The surface this binder covered was mostly helical and rich in methionine, an oily patch with a few charged and polar side chains among the greasy ones. It belonged to a bacterial HPr domain-containing protein, and the binder was a 67-residue minibinder that lay against it with two helices. Both the structures and the changes in binding described here were predicted, not measured.

Target sequence: MTRPSTENDYAERMVEIRHEEGLHMRPAMQFVDCANNFESQISVQKDTQIVDAKSIMQVTMLAATRGTILKCTARGRDAREAVETLAKILEEGIPPDKGQEKSKEKGPKPP

Starting binder: SPREKLIAKAEKILAPYNKVADKMEKKYKELKASGASPEAIEKLMEEMEPEVEKVLAVHKILAILRA

This is the structural model for those sequences.
Amino acid sequence: MTRPSTENDYAERMVEIRHEEGLHMRPAMQFVDCANNFESQISVQKDTQIVDAKSIMQVTMLAATRGTILKCTARGRDAREAVETLAKILEEGIPPDKGQEKSKEKGPKPP
Amino acid sequence: SPREKLIAKAEKILAPYNKVADKMEKKYKELKASGASPEAIEKLMEEMEPEVEKVLAVHKILAILRA
């Protein structure tokens, strides 16, 4: 299906971190890994700090904790999906069973 | 001015940490590309955590000085 193409697709979403650990180490790794699966340029803003969502160092340096409100911004062909997926990670976190040992048992399910 | 001198000093303190951040970024991407286990990657993150904390503290000071 042909879709009208602007120069760049764009999406943004405000999200509150609900994950108890915030964007600390393991959640940050999972967030960044997910961001790197998308083609879009993705940014995360905390207050006046804007970082590259695909950089593990920049994301960890936000020091974002539970209750922090972030603005996720993406520009590219998959911008909407990128923002929605990343926002879910920040709000819901990654299930401990899924992130450790049970990913294989849940492998038959589609992503 | 004294504030500009403090900013310049803080930026000089950060310069070597830019290389640390680049190094960690590169190691992280290399481990992911090689199919390293989540445990191996988590160990890398733990190893780098003290340096991240130092960089974060200086960046917070710079943000205050530049505001």

The binder's first helix set Ala21 and Met24 against the target's Met57, and Tyr28 against its Met29 and Ile56. Binder Glu25 hydrogen bonded to target Ser55 and the backbone of Ile56 and Met57. From the second helix, Met45, Val52, Val55 and Leu56 covered more of the methionines. Salt bridges joined binder Lys32 to target Asp33 and binder Glu42 to target Arg26. Each step made swaps in the best binder so far, the parent sequence.

Glu42Thr/Met45Asn/Leu56Ala sent predicted binding far below the parent sequence. No reliable pose emerged, so only the old contacts offered clues. Glu42 had paired with the target's Arg26, Met45 had covered its Met25, Met29 and Ile56, and Leu56 its Met61 and Ala63. Removing a charge and two large greasy side chains probably stripped away too much.

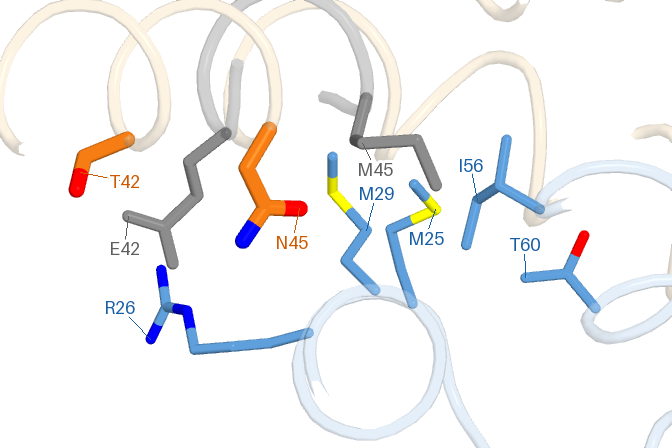
Met45Asn and Glu42Thr beside target Met25, Arg26, Met29 and Ile56, with old side chains gray, new ones orange and target residues blue. These views use one predicted model apiece and draw its polar contacts as dashes; the description keeps to bonds found in a majority of the models.

In silico, Lys32Ile/Val55Asp/His59Trp lowered affinity sharply and left the binder's placement uncertain. Isoleucine could not replace the salt bridge from Lys32 to target Asp33, and aspartate put a charge where Val55 had rested on target Met61. Tryptophan added bulk where His59 had only grazed that methionine. Any of these could have hurt.

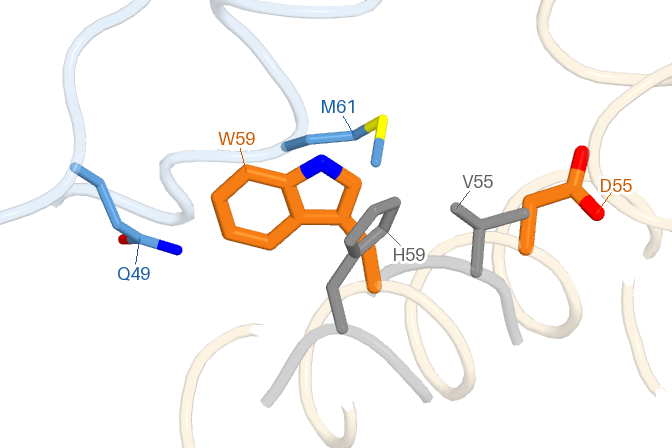
His59Trp and Val55Asp near target Gln49 and Met61, overlaid on the parent's pose.

When Met24Gly/Glu42Asp/Val55Phe was introduced, predicted binding weakened, again without a dependable pose. Glycine removed the side chain lying on target Met57, and it tends to loosen helices. Aspartate kept the charge facing target Arg26 but shortened its reach, while phenylalanine may have been too large for the spot against target Met61.

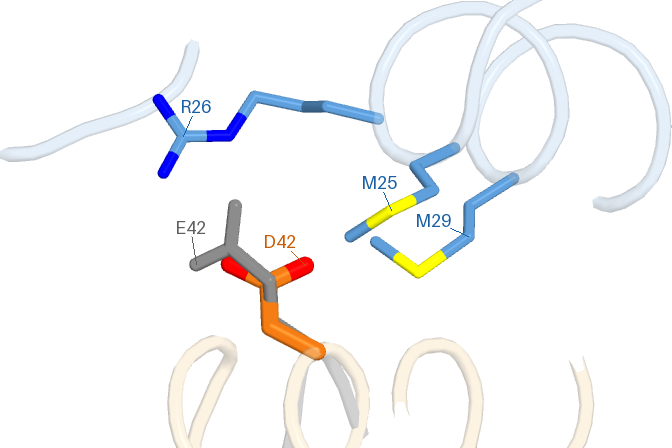
Glu42Asp near target Met25, Arg26 and Met29, overlaid on the parent's pose.

Glu25Asp/Leu31Tyr/His59Arg put predicted binding far above the parent sequence. Asp25 kept the hydrogen bonds to target Ser55 and the backbone of Ile56 and Met57, and now also nestled against Met57. A short acidic side chain suits the exposed backbone amides at the start of a helix, and may have allowed a closer fit. Binder Met45 traded target Ile56 for Arg26, and Val52 reached target Met61. Tyr31 made no lasting contact and Arg59 only brushed target Gln49 and Met61, but the credit could not be divided. All three swaps were carried forward.

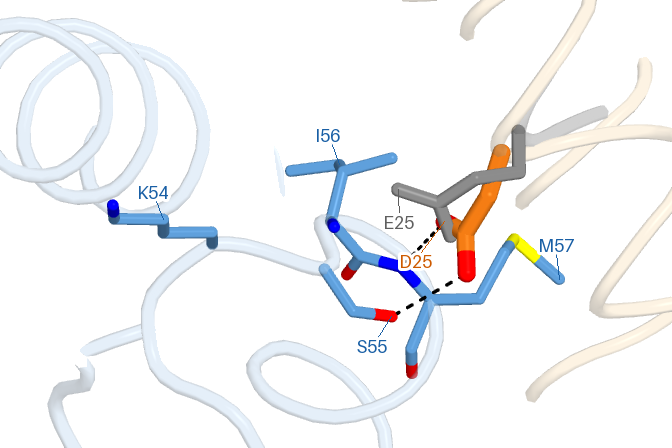
Glu25Asp beside target Lys54, Ser55, Ile56 and Met57.

In the model, Ala21Pro/Met45Gln/Arg59Tyr cut affinity steeply and shifted the pose. Proline, a poor fit within a helix, lost the contact Ala21 had made with target Met57. The polar Gln45 held target Met29 but let go of Met25 and Arg26. Binder Asp25 also lost Met57, and Tyr28 its hydrogen bond to target Asp33. New contacts, including Tyr59 on target Met61, did not make up the difference.

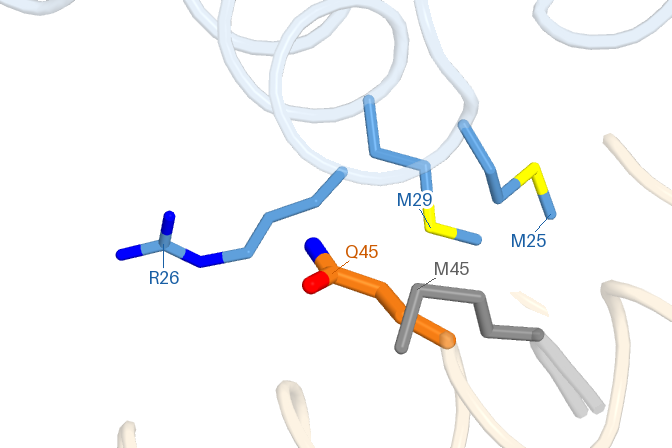
Met45Gln beside target Met25, Arg26 and Met29.

With Asp25Asn/Met48Arg, computed binding became much weaker, and no convincing pose was found. Asparagine kept the size of Asp25 beside target Ser55 but dropped its charge. Binder Met48 had lain among the target's Met25, Ile56 and Met57, an oily setting where arginine's charge would probably be costly to bury.

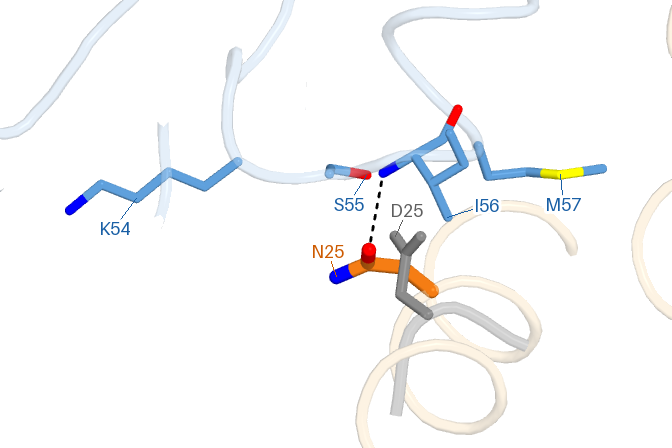
Asp25Asn beside target Lys54, Ser55, Ile56 and Met57.

Asp25Glu/Arg59Phe took predicted binding well below the parent sequence. Glutamate preserved the hydrogen bonds but no longer packed against target Met57, and binder Met48 slipped off target Met25 and Ile56. Phe59 hardly reached target Met61. The longer side chain at 25 may have held the binder slightly away, although losing Arg59 could also have mattered.

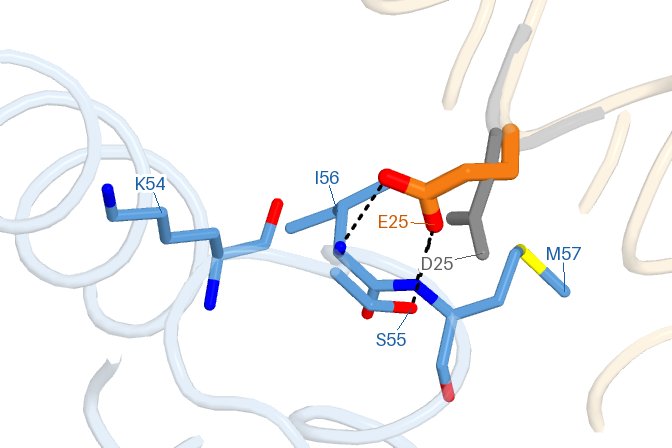
Asp25Glu beside target Lys54, Ser55, Ile56 and Met57.

In silico, Tyr31Leu/Glu49Thr/Arg59Met brought a large drop in affinity. Met59 settled onto target Met61, but Thr49 lost the contact Glu49 had made with target Met25. Binder Asp25 came off target Met57, Met48 came off target Met25, and Met45 moved from target Arg26 to Ile56. Neither residue at 31 held the target, so the contacts could not show whether that swap mattered.

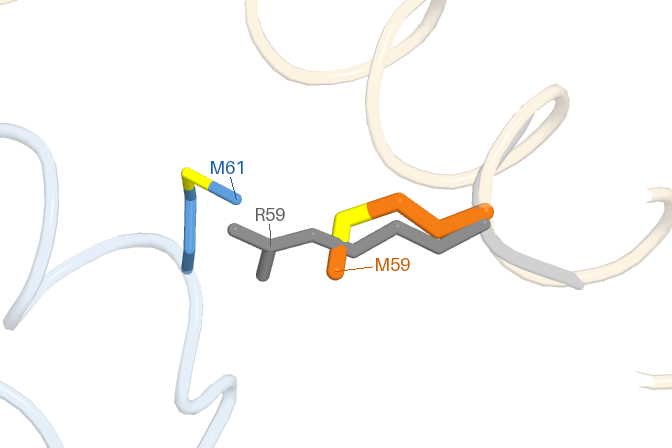
Arg59Met beside target Met61, with the old binder overlaid on the new pose.

When Tyr28Phe/Glu49Leu/Val55Ile went in, predicted binding fell heavily and the pose became unreliable. Phenylalanine kept the ring that had covered target Met29 and Ile56, but lacked the hydroxyl for bonding to Asp33. Leu49 removed a charge beside target Met25, and Ile55 added bulk at target Met61. The lost hydrogen bond was one plausible cause.

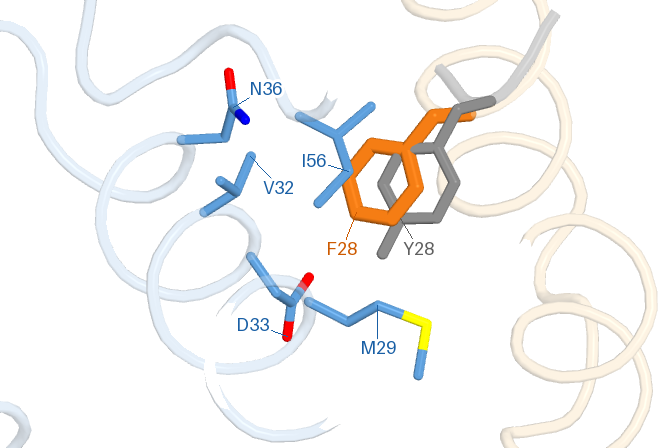
Tyr28Phe among target Met29, Val32, Asp33, Asn36 and Ile56.

Asp25Asn/Pro50Ala moved predicted binding up, and the pair entered the parent sequence. Asn25 lay against target Ser55 and Ile56 and bonded to the backbone of Ile56, though no longer to that of Met57. Position 50 made no steady contact either way, but removing proline may have relaxed the second helix. Binder Glu51 now met target Met57, and Tyr17 met Met61. Since asparagine was tolerated here, Met48Arg looked the likelier cause of the earlier loss.

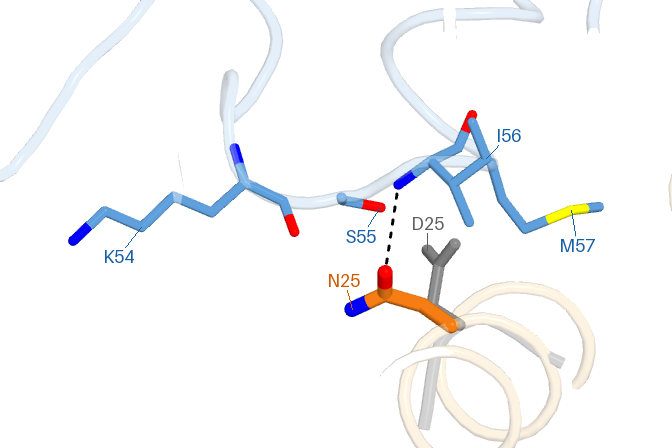
Asp25Asn beside target Lys54, Ser55, Ile56 and Met57, with the old binder overlaid on the new pose.

In the model, Asn18Leu/Glu49Thr/Lys60Glu raised affinity, and these swaps were kept too. Asn18 had made no lasting contact, whereas Leu18 packed on target Met61 as binder Tyr17 left it. That greasy pairing was the most visible explanation. Binder Asn25 also gained target Met57, while Thr49 only skimmed target Met25 and position 60 stayed clear of the target. Glu49Thr had now appeared in both a loss and a gain.

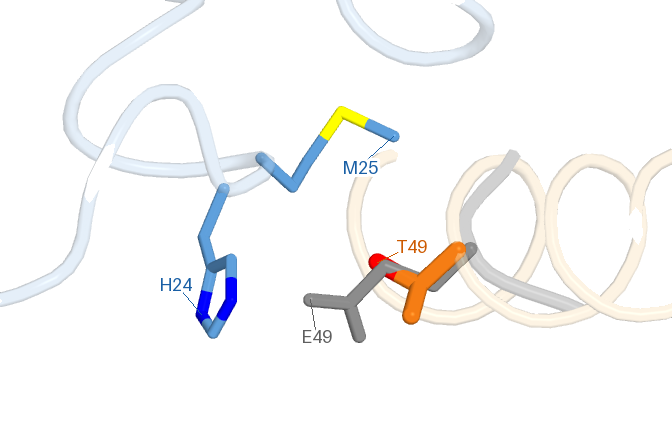
Glu49Thr near target His24 and Met25.

Once Ala21Leu/Glu42Arg/Val52Ile was introduced, predicted binding was greatly weakened, with no trustworthy pose. Ala21 had fitted against target Met57, and Val52 against target Met57, Thr60 and Met61, so larger side chains may have crowded both sites. Arg42 also replaced the salt bridge to target Arg26 with a pairing of like charges.

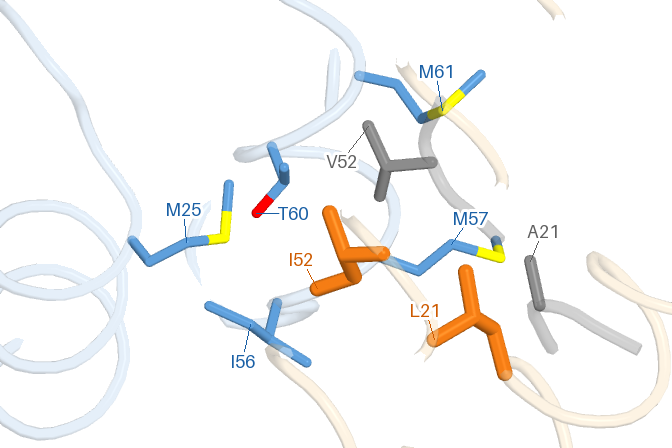
Val52Ile and Ala21Leu near target Met25, Ile56, Met57, Thr60 and Met61.

Asn25Lys/Lys29Glu/Glu51Gln left predicted binding far lower. Lys25 still touched target Ser55 and Met57, but the hydrogen bonds were gone, as might be expected of a side chain that cannot accept them. Binder Met24 lost Met57 as well. Glu29 barely reached target Lys54 despite its opposite charge, and Gln51 kept the contact with Met57, so position 25 seemed the main suspect.

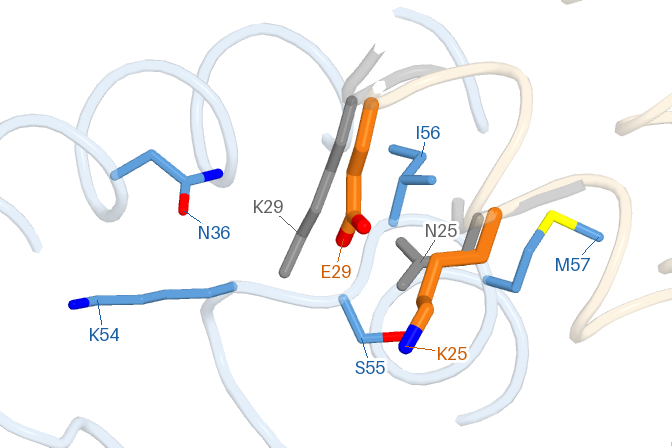
Asn25Lys and Lys29Glu near target Asn36, Lys54, Ser55, Ile56 and Met57.

In silico, Asn25Met/Val52Met reduced affinity severely and gave no clear pose. Met25 on the binder lacked the polar group that had engaged target Ser55 and the Ile56 backbone. Met52 put a long chain where a compact valine had fitted against target Met57, Thr60 and Met61. Extra grease was apparently no substitute for hydrogen bonding and shape.

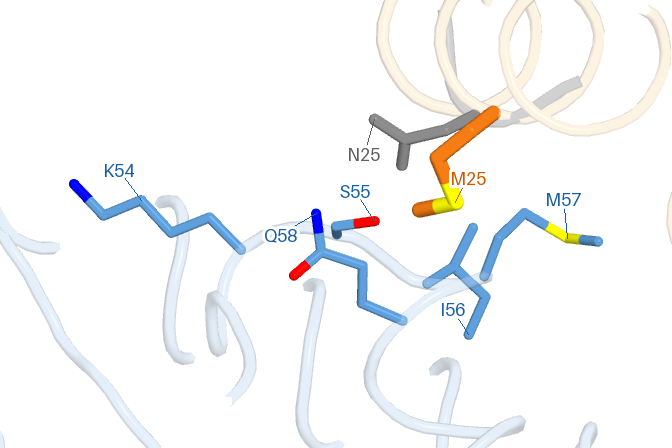
Asn25Met near target Lys54, Ser55, Ile56, Met57 and Gln58, overlaid on the parent's pose.

When Leu18Gln/Met48Leu/Thr49Ser was made, modelled binding weakened a great deal. The polar Gln18 gave up target Met61. Leu48 held target Ile56 and Met57 but lost Met25, perhaps lacking methionine's reach, and Ser49 was as marginal there as threonine had been. Binder Leu56 also lost target Ala63, and Asn25 lost Met57, suggesting a generally looser fit.

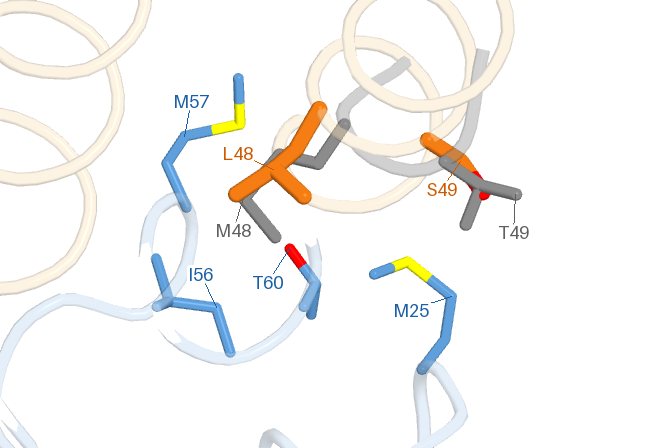
Met48Leu and Thr49Ser near target Met25, Ile56, Met57 and Thr60.

Leu18Glu/Ala21Thr/Glu42Lys brought predicted binding down. Glu18, like glutamine before it, failed to hold target Met61, and Lys42 lost the salt bridge to target Arg26. Thr21 kept alanine's contact with target Met57, which pointed toward the other two swaps as the cause.

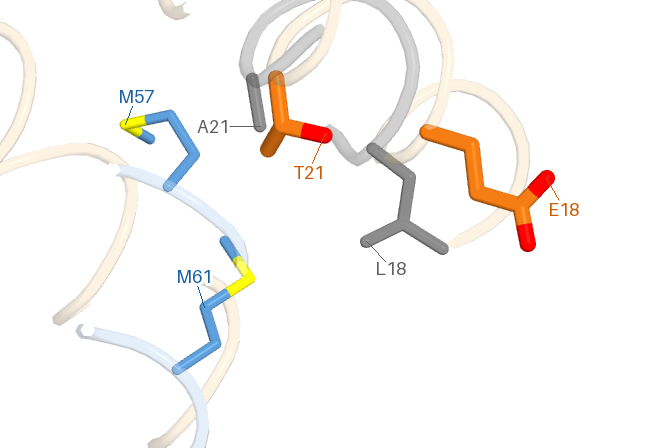
Ala21Thr and Leu18Glu near target Met57 and Met61.

In silico, Ala10His/Asn25Asp left affinity about the same, and the parent sequence was retained. Position 10 had no steady contact before or after. Asp25 kept asparagine's contacts and restored the bond to the backbone of target Met57. The two residues seemed nearly interchangeable, hinting that the earlier gain from Asp25Asn/Pro50Ala owed more to removing the proline.

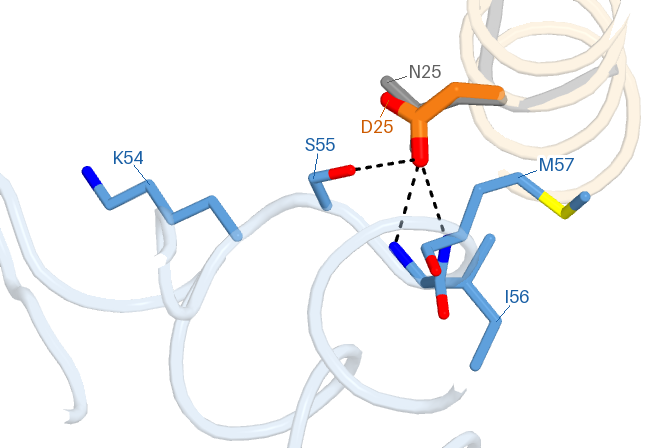
Asn25Asp beside target Lys54, Ser55, Ile56 and Met57.

With Ala21Phe/Val52His/Arg59Leu, predicted binding dropped steeply and the binder could not be placed with confidence. Rings replaced the small Ala21 and Val52 on either side of target Met57, where they probably had too little room. Leu59 removed a charge that had only lightly approached target Gln49 and Met61.

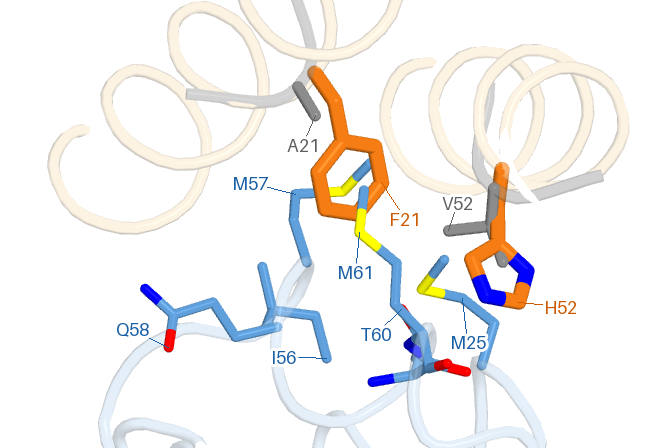
Val52His and Ala21Phe near target Met25, Ile56, Met57, Thr60 and Met61, overlaid on the parent's pose.

The best design overall was the one reached with Asn18Leu/Glu49Thr/Lys60Glu. It differed from the start by Asn18Leu/Glu25Asn/Leu31Tyr/Glu49Thr/Pro50Ala/His59Arg/Lys60Glu, had a confidently modelled interface, and was predicted to bind far better.

Final binder: SPREKLIAKAEKILAPYLKVADKMNKKYKEYKASGASPEAIEKLMEEMTAEVEKVLAVREILAILRA

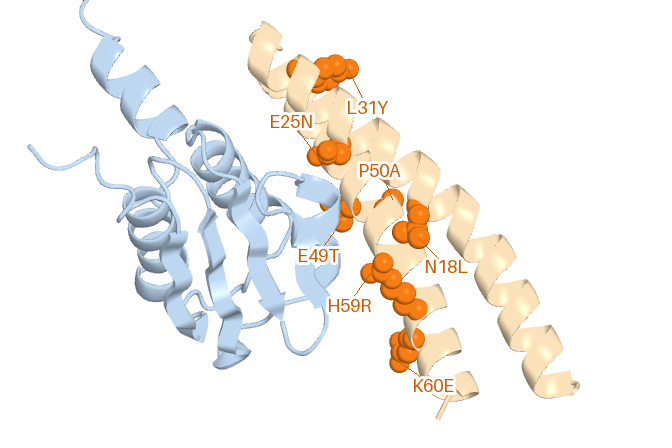
The whole final complex, with the target pale blue, the binder pale orange and side chains that differ from the start as orange spheres.

Since swaps always came in groups, the preferences of single positions remained inferences. The predictions favored a close nonpolar cover for the target's methionines: binder Met45 and Met48 over target Met25 and its neighbors, Met24 on target Met57, and Leu18, Val55 and Leu56 around target Met61. They favored keeping Ala21 and Val52 small beside target Met57.

For polar anchors, they favored a short hydrogen bond acceptor, Asn or Asp, at binder position 25, facing target Ser55 and the backbone just after it. They also favored retaining binder Tyr28 and Lys32 for target Asp33, and Glu42 for target Arg26. Away from the direct contacts, the best designs carried Tyr31, Ala50 and Arg59, for reasons the contacts did not settle.

The predictions went against variants with long side chains at binder position 25, bulk at 21 or 52, proline at 21, polar or charged residues at 18, 45, 48 or 55, or a positive charge facing the target's Arg26.